User: The target is a protein annotated as the N-methyl-D-aspartate receptor NMDAR2C subunit, from Verrucomicrobiota.

Target sequence: MDWYVRLSAAYSETHRYYHNQQHIFECLAEFASARCLARQPGIVDLALWFHDAVYDPRSSDNEERSAELAQRSCADAGLSQDAARTVAQLVMATKTHECTGDLDAAMMVDVDLSILGRDVDRFCEYERQIRQEYAWVPDPIFASKRAEILNRFLSRPRLFTTDWFFRKYELQARQNLELSIQNLTSSLA

Starting nanobody binder, numbered sequentially rather than by an antibody scheme: QVKLQQSGGGLVQPGGSLRLSCAASESISRLDSMGWYRQAPGNQRELVATILSLGRIYYADSVKGRFTISRDNAKNTVYLQMNNLEPGDTAVYYCNLFRTRGYKIGPEYWGQGTQVTVSS

Modelled complex:
């Protein structure tokens, strides 16, 4: 079975407001601009395609299930067991958004986080899209938890681990997060 | 898998008081939100009170001043003290735990529900 057809169906699911086909294409476009810096750019491309293949905002194992699907699909498509395992490992890197020193994992995480550094209009759209995916969460709980998550990003010495994404997005991302936290925090009054 | 065990509740006359308890099977961190929803017959489940991330407290307008939420971290237990109860407070009360896992909202866990009935 063509994994591309399966993924296209998954990324078209109606509960996906941000984690849909647009997100995948944005990630691929961001990586394309820095592709030459990756050690295994073809493996990173595949991992980006699969990294949100399973997505339920109520679930705690989306990344594990996406990684499992990626490994099986890549092996079935004729990749070596080692290559398929590497794709799955890169998908798992998006669970914590924290690096372990592997360059391609750092590229995966920075690409996935690049939305935070986009211009204000796209960032605000992203925030509305995320709110819609969590429509089932009451406003005071959402605002509190979202503000804490964004503050955790800001507490890091760097949001982006690779120099390329740091130079491109770090300043704008911090400004975007500060604005978002201000709005979320004022709604808790 | 976190389990939430509720206790308390029952029948009380208007103006009376009740205390609900909810014990979690695991430690509750300051990033977790833990609190209470209620559902009256024919209505949607609504948030009543919760201790939010970093200890900030939320109360629904309908219970503000009458209900007090508190937490005993040593026992992993949240309490809802309900004073000056009104017939409109009659509902099944559900304990809720909202975890924060890294940079994601969730998962969510529910207690079994406890009936509170306010009638003369």

Reply: Every structure and effect on binding described here is computed, not measured in an experiment.

User: As a first step, would tyrosine in place of Gly102, glutamine in place of Tyr103 and tryptophan in place of Ile105, all in CDR3, make the binder better?

Reply: Probably not; predicted binding is worse, so the starting design remains the parent sequence. The binder's Tyr103 lies against target Thr96, Glu98, Ile149, Arg152 and Phe153, and glutamine keeps only Phe153. Tyr102 picks up target Thr96 and Glu98 but loses glycine's backbone hydrogen bond to Arg152, while Trp105 adds target Arg146. Losing the ring at 103 may be the cost, though this step cannot separate the swaps.

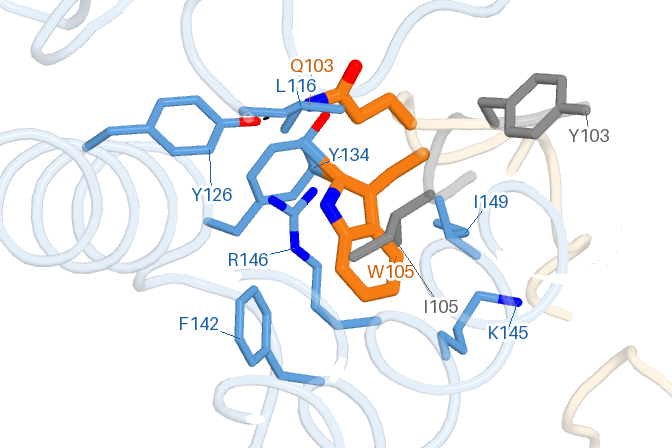
Glutamine in place of Tyr103 and tryptophan in place of Ile105, with old side chains gray, new ones orange and target residues, including Tyr134, Phe142 and Ile149, blue. Each close-up shows one of several predicted models, with close polar atoms joined by dashes; only those that persist from model to model count as bonds in the text.

User: Tell me whether aspartate in place of Phe98 affects how the binder binds the target.

Reply: It seems to: predicted binding weakens sharply. This CDR3 ring rests on a hydrophobic patch formed by target Trp136, Val137 and Ile141. With aspartate, the binder cannot be placed reliably, plausibly because burying a short, charged side chain there is costly.

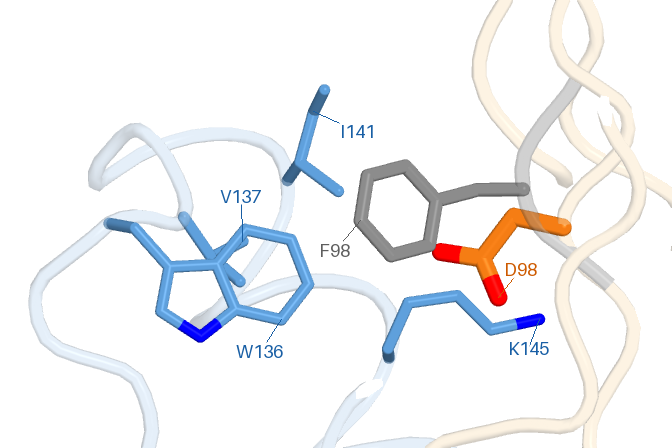
Aspartate in place of Phe98, beside target Trp136, Val137 and Ile141.

User: Does binding survive leucine in place of Ile105 intact?

Reply: Yes, and it is predicted to improve, so this becomes the parent sequence. Leucine keeps the contacts with target Tyr134, Phe142 and Lys145 and also reaches Ile149. Nearby, binder Arg101 gains a salt bridge to target Glu63, Tyr103 meets target Arg156, and Lys104 hydrogen-bonds to the target's Thr94 backbone. The benefit may come from the whole loop settling differently.

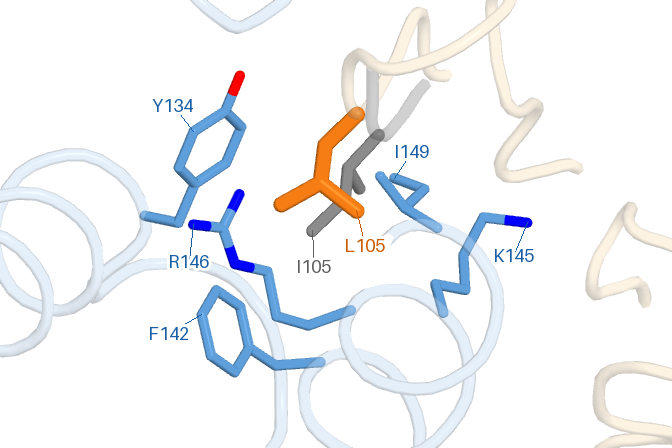
Leucine in place of Ile105, among target Tyr134, Phe142, Lys145 and Ile149.

User: Does the variant with tyrosine in place of Leu52 bind less well than the parent sequence?

Reply: Yes, less well, by prediction. This CDR2 leucine touches target Ile141 and Ser144, and tyrosine adds Pro140. However, binder Tyr37 and Leu47 lose target Pro138 and Ile141 respectively, and binder Ser53 loses its backbone hydrogen bond to Ser144. The bulky ring may push its neighbours away.

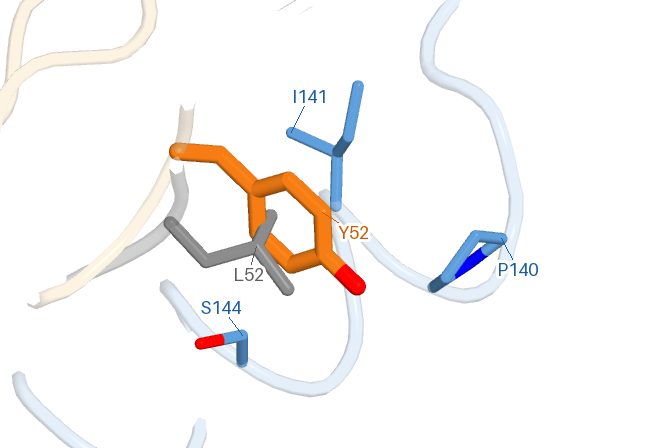
Tyrosine in place of Leu52, near target Pro140, Ile141 and Ser144.

User: Would glutamate in place of Arg101 make the binder better?

Reply: Probably not; predicted binding looks unchanged, and arginine stays. It touches target Ser60 and pairs with Glu63, but also sits near the target's positive Lys95. Glutamate only grazes Ser60, so losing an attraction and a repulsion together may roughly cancel.

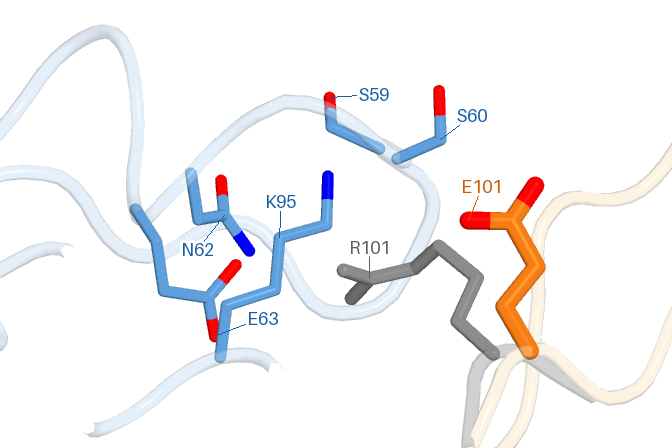
Glutamate in place of Arg101, near target Ser60, Glu63 and Lys95.

User: Tell me whether glutamine in place of Arg101 affects binding.

Reply: It doesn't appear to in the predictions, and the parent sequence stands. Glutamine also gives up the salt bridge and merely brushes target Ser60. With positive, negative and neutral side chains faring alike, this position seems to contribute little overall.

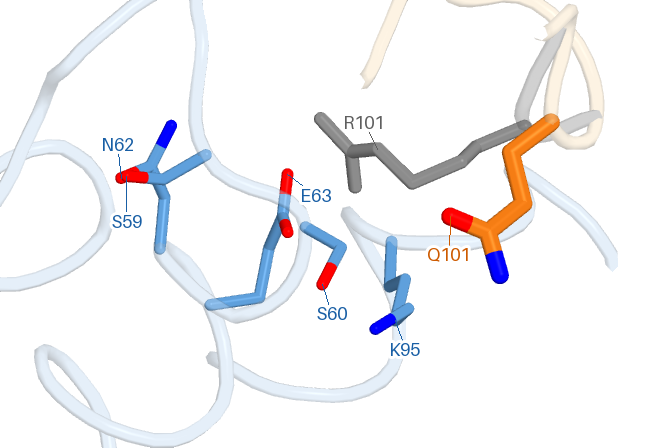
Glutamine in place of Arg101, near target Ser60, Glu63 and Lys95.

User: Does binding survive leucine in place of Gly106 intact?

Reply: No, it is predicted to weaken greatly. This CDR3 glycine hardly reaches target Pro57. Leucine meets target Ser60, but binder Arg101 loses that contact, and binder Phe98 loses its packing and backbone hydrogen bond with target Lys145. The loop may need glycine's small size or backbone freedom.

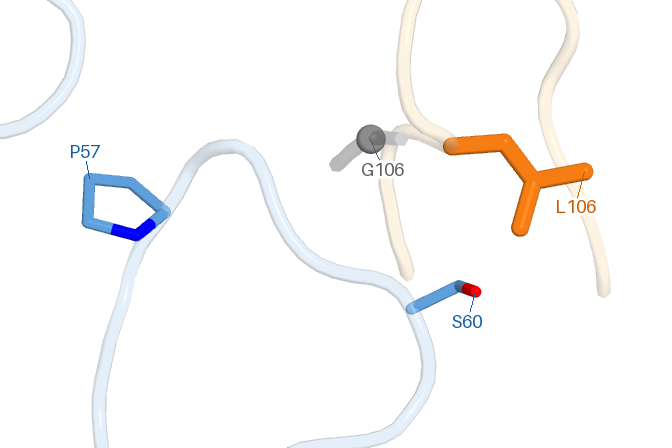
Leucine in place of Gly106, beside target Pro57 and Ser60.

User: Does the variant with asparagine in place of Tyr103 bind less well than the parent sequence?

Reply: Yes, it is expected to bind less well. Tyrosine spreads across target Thr96, Ile149, Arg152, Phe153 and Arg156 and hydrogen-bonds to Glu98. Asparagine keeps Phe153 and bonds to the Thr96 backbone, which apparently cannot replace a broad aromatic surface.

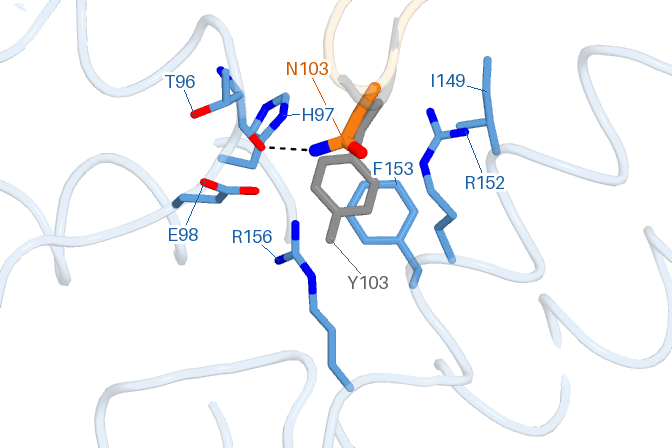
Asparagine in place of Tyr103, with target Thr96, Ile149, Arg152 and Phe153.

User: Would methionine in place of Phe98 make the binder better?

Reply: Probably not; computed binding is about the same, so the swap is not kept. Methionine preserves the contacts with target Trp136, Val137, Ile141 and Lys145, including the backbone hydrogen bond. That patch seems to need hydrophobic bulk, but not necessarily a ring.

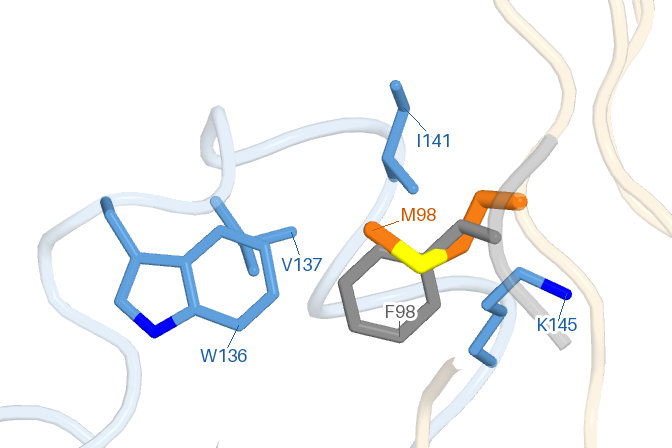
Methionine in place of Phe98, beside target Trp136, Val137, Ile141 and Lys145.

User: Tell me whether phenylalanine in place of Gly106 affects binding.

Reply: It seems to: modelled binding becomes far weaker. Glycine sits lightly by target Pro57, whereas phenylalanine yields no dependable complex to inspect. Together with the leucine result, this suggests that the position cannot accommodate bulk.

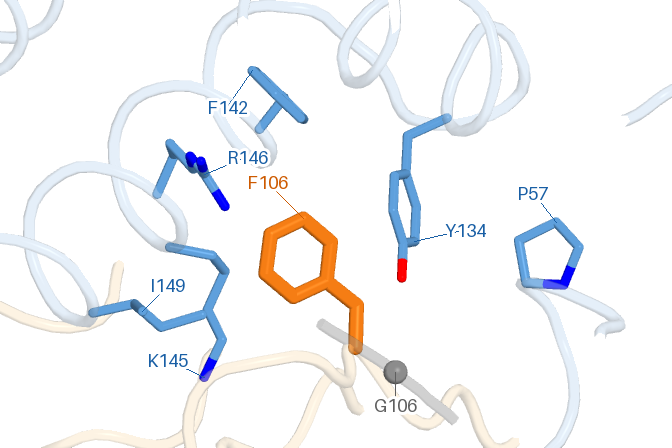
Phenylalanine in place of Gly106, with target Pro57, Tyr134 and Phe142.

User: Does binding survive methionine in place of Thr50 intact?

Reply: No, it weakens in the prediction. At this CDR2 position, both side chains touch target Ile141, so the contacts do not explain the loss.

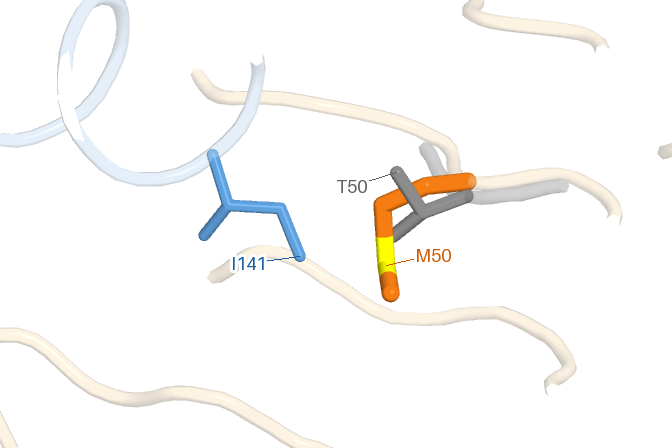
Methionine in place of Thr50, beside target Ile141.

User: With methionine in place of Tyr58, tryptophan in place of Arg99 and leucine in place of Pro107, does the variant bind less well than the parent sequence?

Reply: Yes, far less well, by prediction. In the parent sequence, Tyr58 of CDR2 rests on target Pro140, while in CDR3 Arg99 skims target Lys145 and Pro107 lies against target Ser59 and Ser60. The variant has no trustworthy placement. Lost ring packing or a loop loosened without proline could contribute, but no single swap can be blamed.

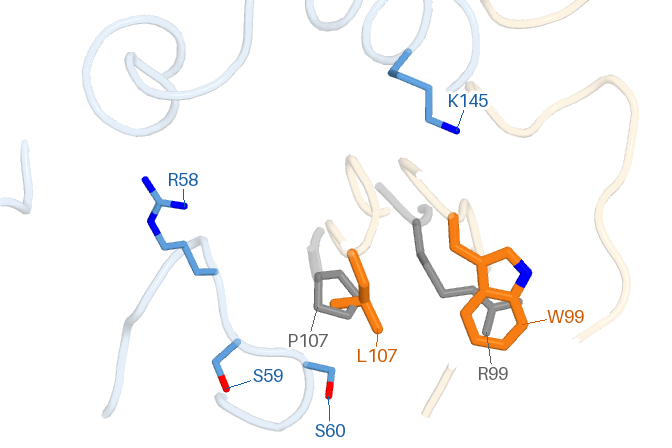
Leucine in place of Pro107 and tryptophan in place of Arg99, with target Ser59, Ser60 and Lys145.

User: Would isoleucine in place of Leu52, tyrosine in place of Phe98 and phenylalanine in place of Tyr103 make the binder better?

Reply: Probably not; predicted binding is much worse. Ile52 trades target Ile141 for Lys145, and Tyr98 loses target Val137 and Lys145, including the backbone hydrogen bond. Phe103, lacking a hydroxyl, loses the bond to target Glu98 and shifts toward Leu116 and Leu150. Each swap looks conservative, yet together they rearrange the interface, and their separate effects are unknown.

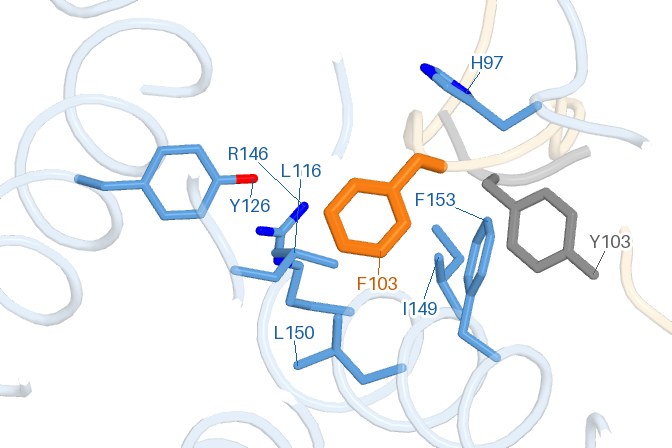
Phenylalanine in place of Tyr103, among target Leu116, Ile149, Leu150 and Phe153.

User: Tell me whether leucine in place of Phe98, glutamate in place of Arg101 and aspartate in place of Glu108 affect binding.

Reply: They seem to: predicted binding improves, and all three join Leu105 in the parent sequence. Leu98 gives up target Ile141 but holds Trp136, Val137 and Lys145. Asp108 keeps the salt bridge to target Arg58 and the contact with Trp136 on a shorter side chain, and binder Arg99 gains a backbone hydrogen bond to Lys145. Glu101 again sheds both the pairing with target Glu63 and the repulsion from Lys95. That swap was neutral alone, so the gain probably involves the others or the combination.

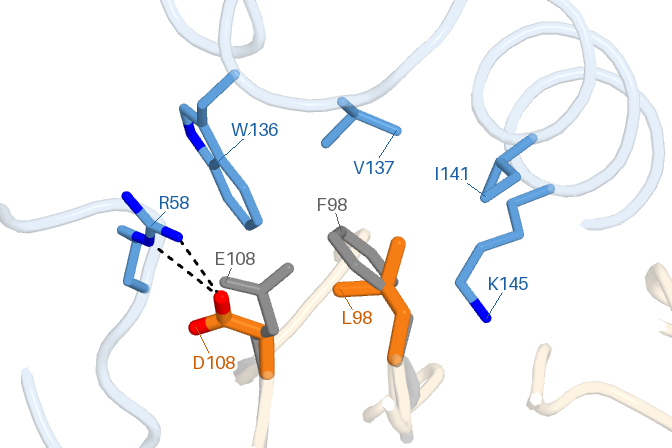
Leucine in place of Phe98 and aspartate in place of Glu108, with target Arg58, Trp136, Val137 and Lys145.

User: Does binding survive isoleucine in place of Leu105 intact?

Reply: Yes, and it is computed to improve, so the original residue returns to the parent sequence. Isoleucine loses target Ile149, keeps Tyr134, Phe142 and Lys145, and gains a backbone hydrogen bond to Tyr134, while binder Arg99 loses its bond to Lys145. Since leucine was favored earlier, the better shape here appears to depend on the surrounding loop.

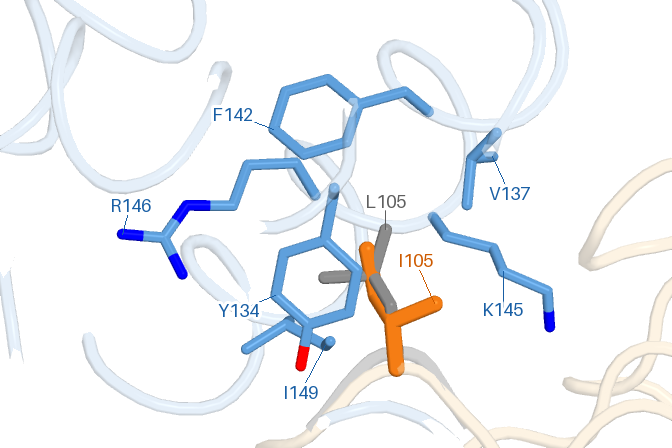
Isoleucine in place of Leu105, among target Tyr134, Phe142, Lys145 and Ile149.

User: Does the variant with aspartate in place of Leu31 bind less well than the parent sequence?

Reply: No, about as well in the prediction, and leucine stays. This CDR1 position keeps its backbone hydrogen bond to target Lys145 and exchanges packing against Glu148 for a salt bridge with Arg152. The new charge pair may only repay the lost packing and the cost of shedding water.

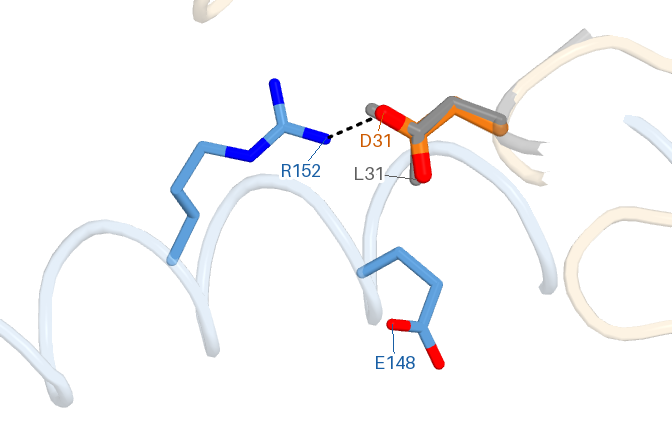
Aspartate in place of Leu31, near target Glu148 and Arg152.

User: Would methionine in place of Leu52 make the binder better?

Reply: Probably not; modelled binding looks unchanged, so the parent sequence stands. Methionine keeps target Ile141 and Ser144 and adds Pro140, as tyrosine did, but without costing neighbouring contacts. A flexible chain may fit where a rigid ring does not.

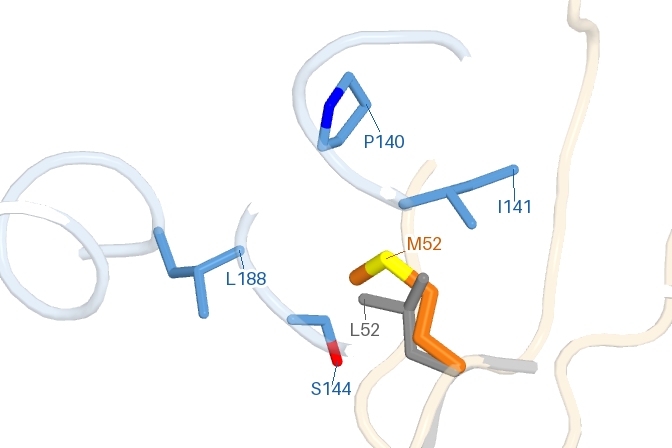
Methionine in place of Leu52, near target Pro140, Ile141 and Ser144.

User: Tell me whether arginine in place of Leu98, asparagine in place of Tyr103 and asparagine in place of Ile105 affect binding.

Reply: They seem to: predicted binding weakens drastically. The old side chains cover a surface that includes target Tyr134, Trp136, Phe142 and Phe153. The variant sits differently, with Arg98 near the target's like-charged Arg65 and both asparagines by target Arg6. Making these anchors polar together probably removes what holds CDR3 at its site.

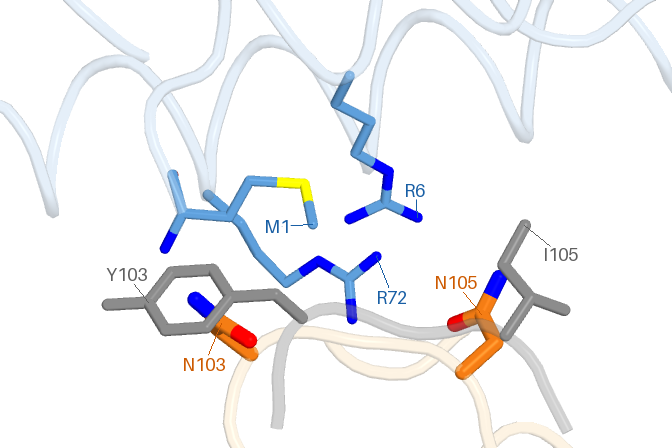
Asparagine in place of both Tyr103 and Ile105, with the old binder laid onto the new pose near target Met1, Arg6 and Arg72.

User: Which design comes out best overall?

Reply: The best has leucine in place of Phe98, glutamate in place of Arg101 and aspartate in place of Glu108. It is predicted to bind far better than the start, with a confidently modelled interface.

Its sequence: QVKLQQSGGGLVQPGGSLRLSCAASESISRLDSMGWYRQAPGNQRELVATILSLGRIYYADSVKGRFTISRDNAKNTVYLQMNNLEPGDTAVYYCNLLRTEGYKIGPDYWGQGTQVTVSS

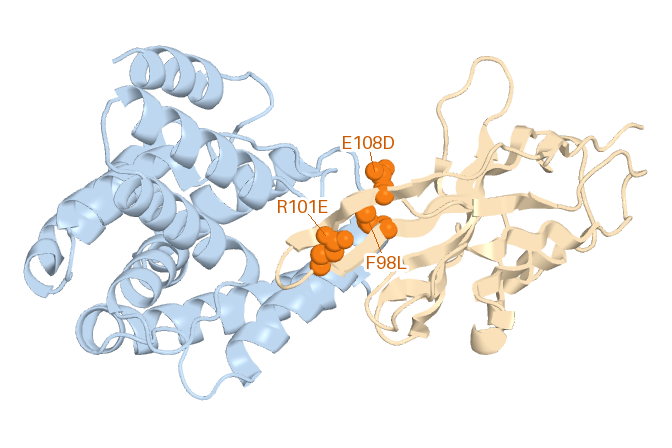
The whole final complex, with the target pale blue, the binder pale orange and side chains that differ from the start as orange spheres.

User: What does this target want from a binder?

Reply: The predictions favor a CDR3 with hydrophobic anchors. Binder position 98 suits leucine, phenylalanine or methionine against target Trp136 and Val137. Position 103 suits tyrosine across target Ile149, Arg152 and Phe153, and 105 suits isoleucine or leucine, depending on its neighbours, against target Tyr134 and Phe142.

Around these, the best design pairs binder Lys104 with target Glu63 and binder Asp108 with target Arg58, and hydrogen-bonds to target Lys145 from positions 31, 98 and 100, though no step isolates those bonds. Binder position 101 tolerates either charge, 31 accepts aspartate, and 52 takes leucine or methionine.

The predictions favor keeping the binder's Gly106 and Thr50, and avoiding charge at 98, small polar residues at 103, bulk at 106 and tyrosine at 52.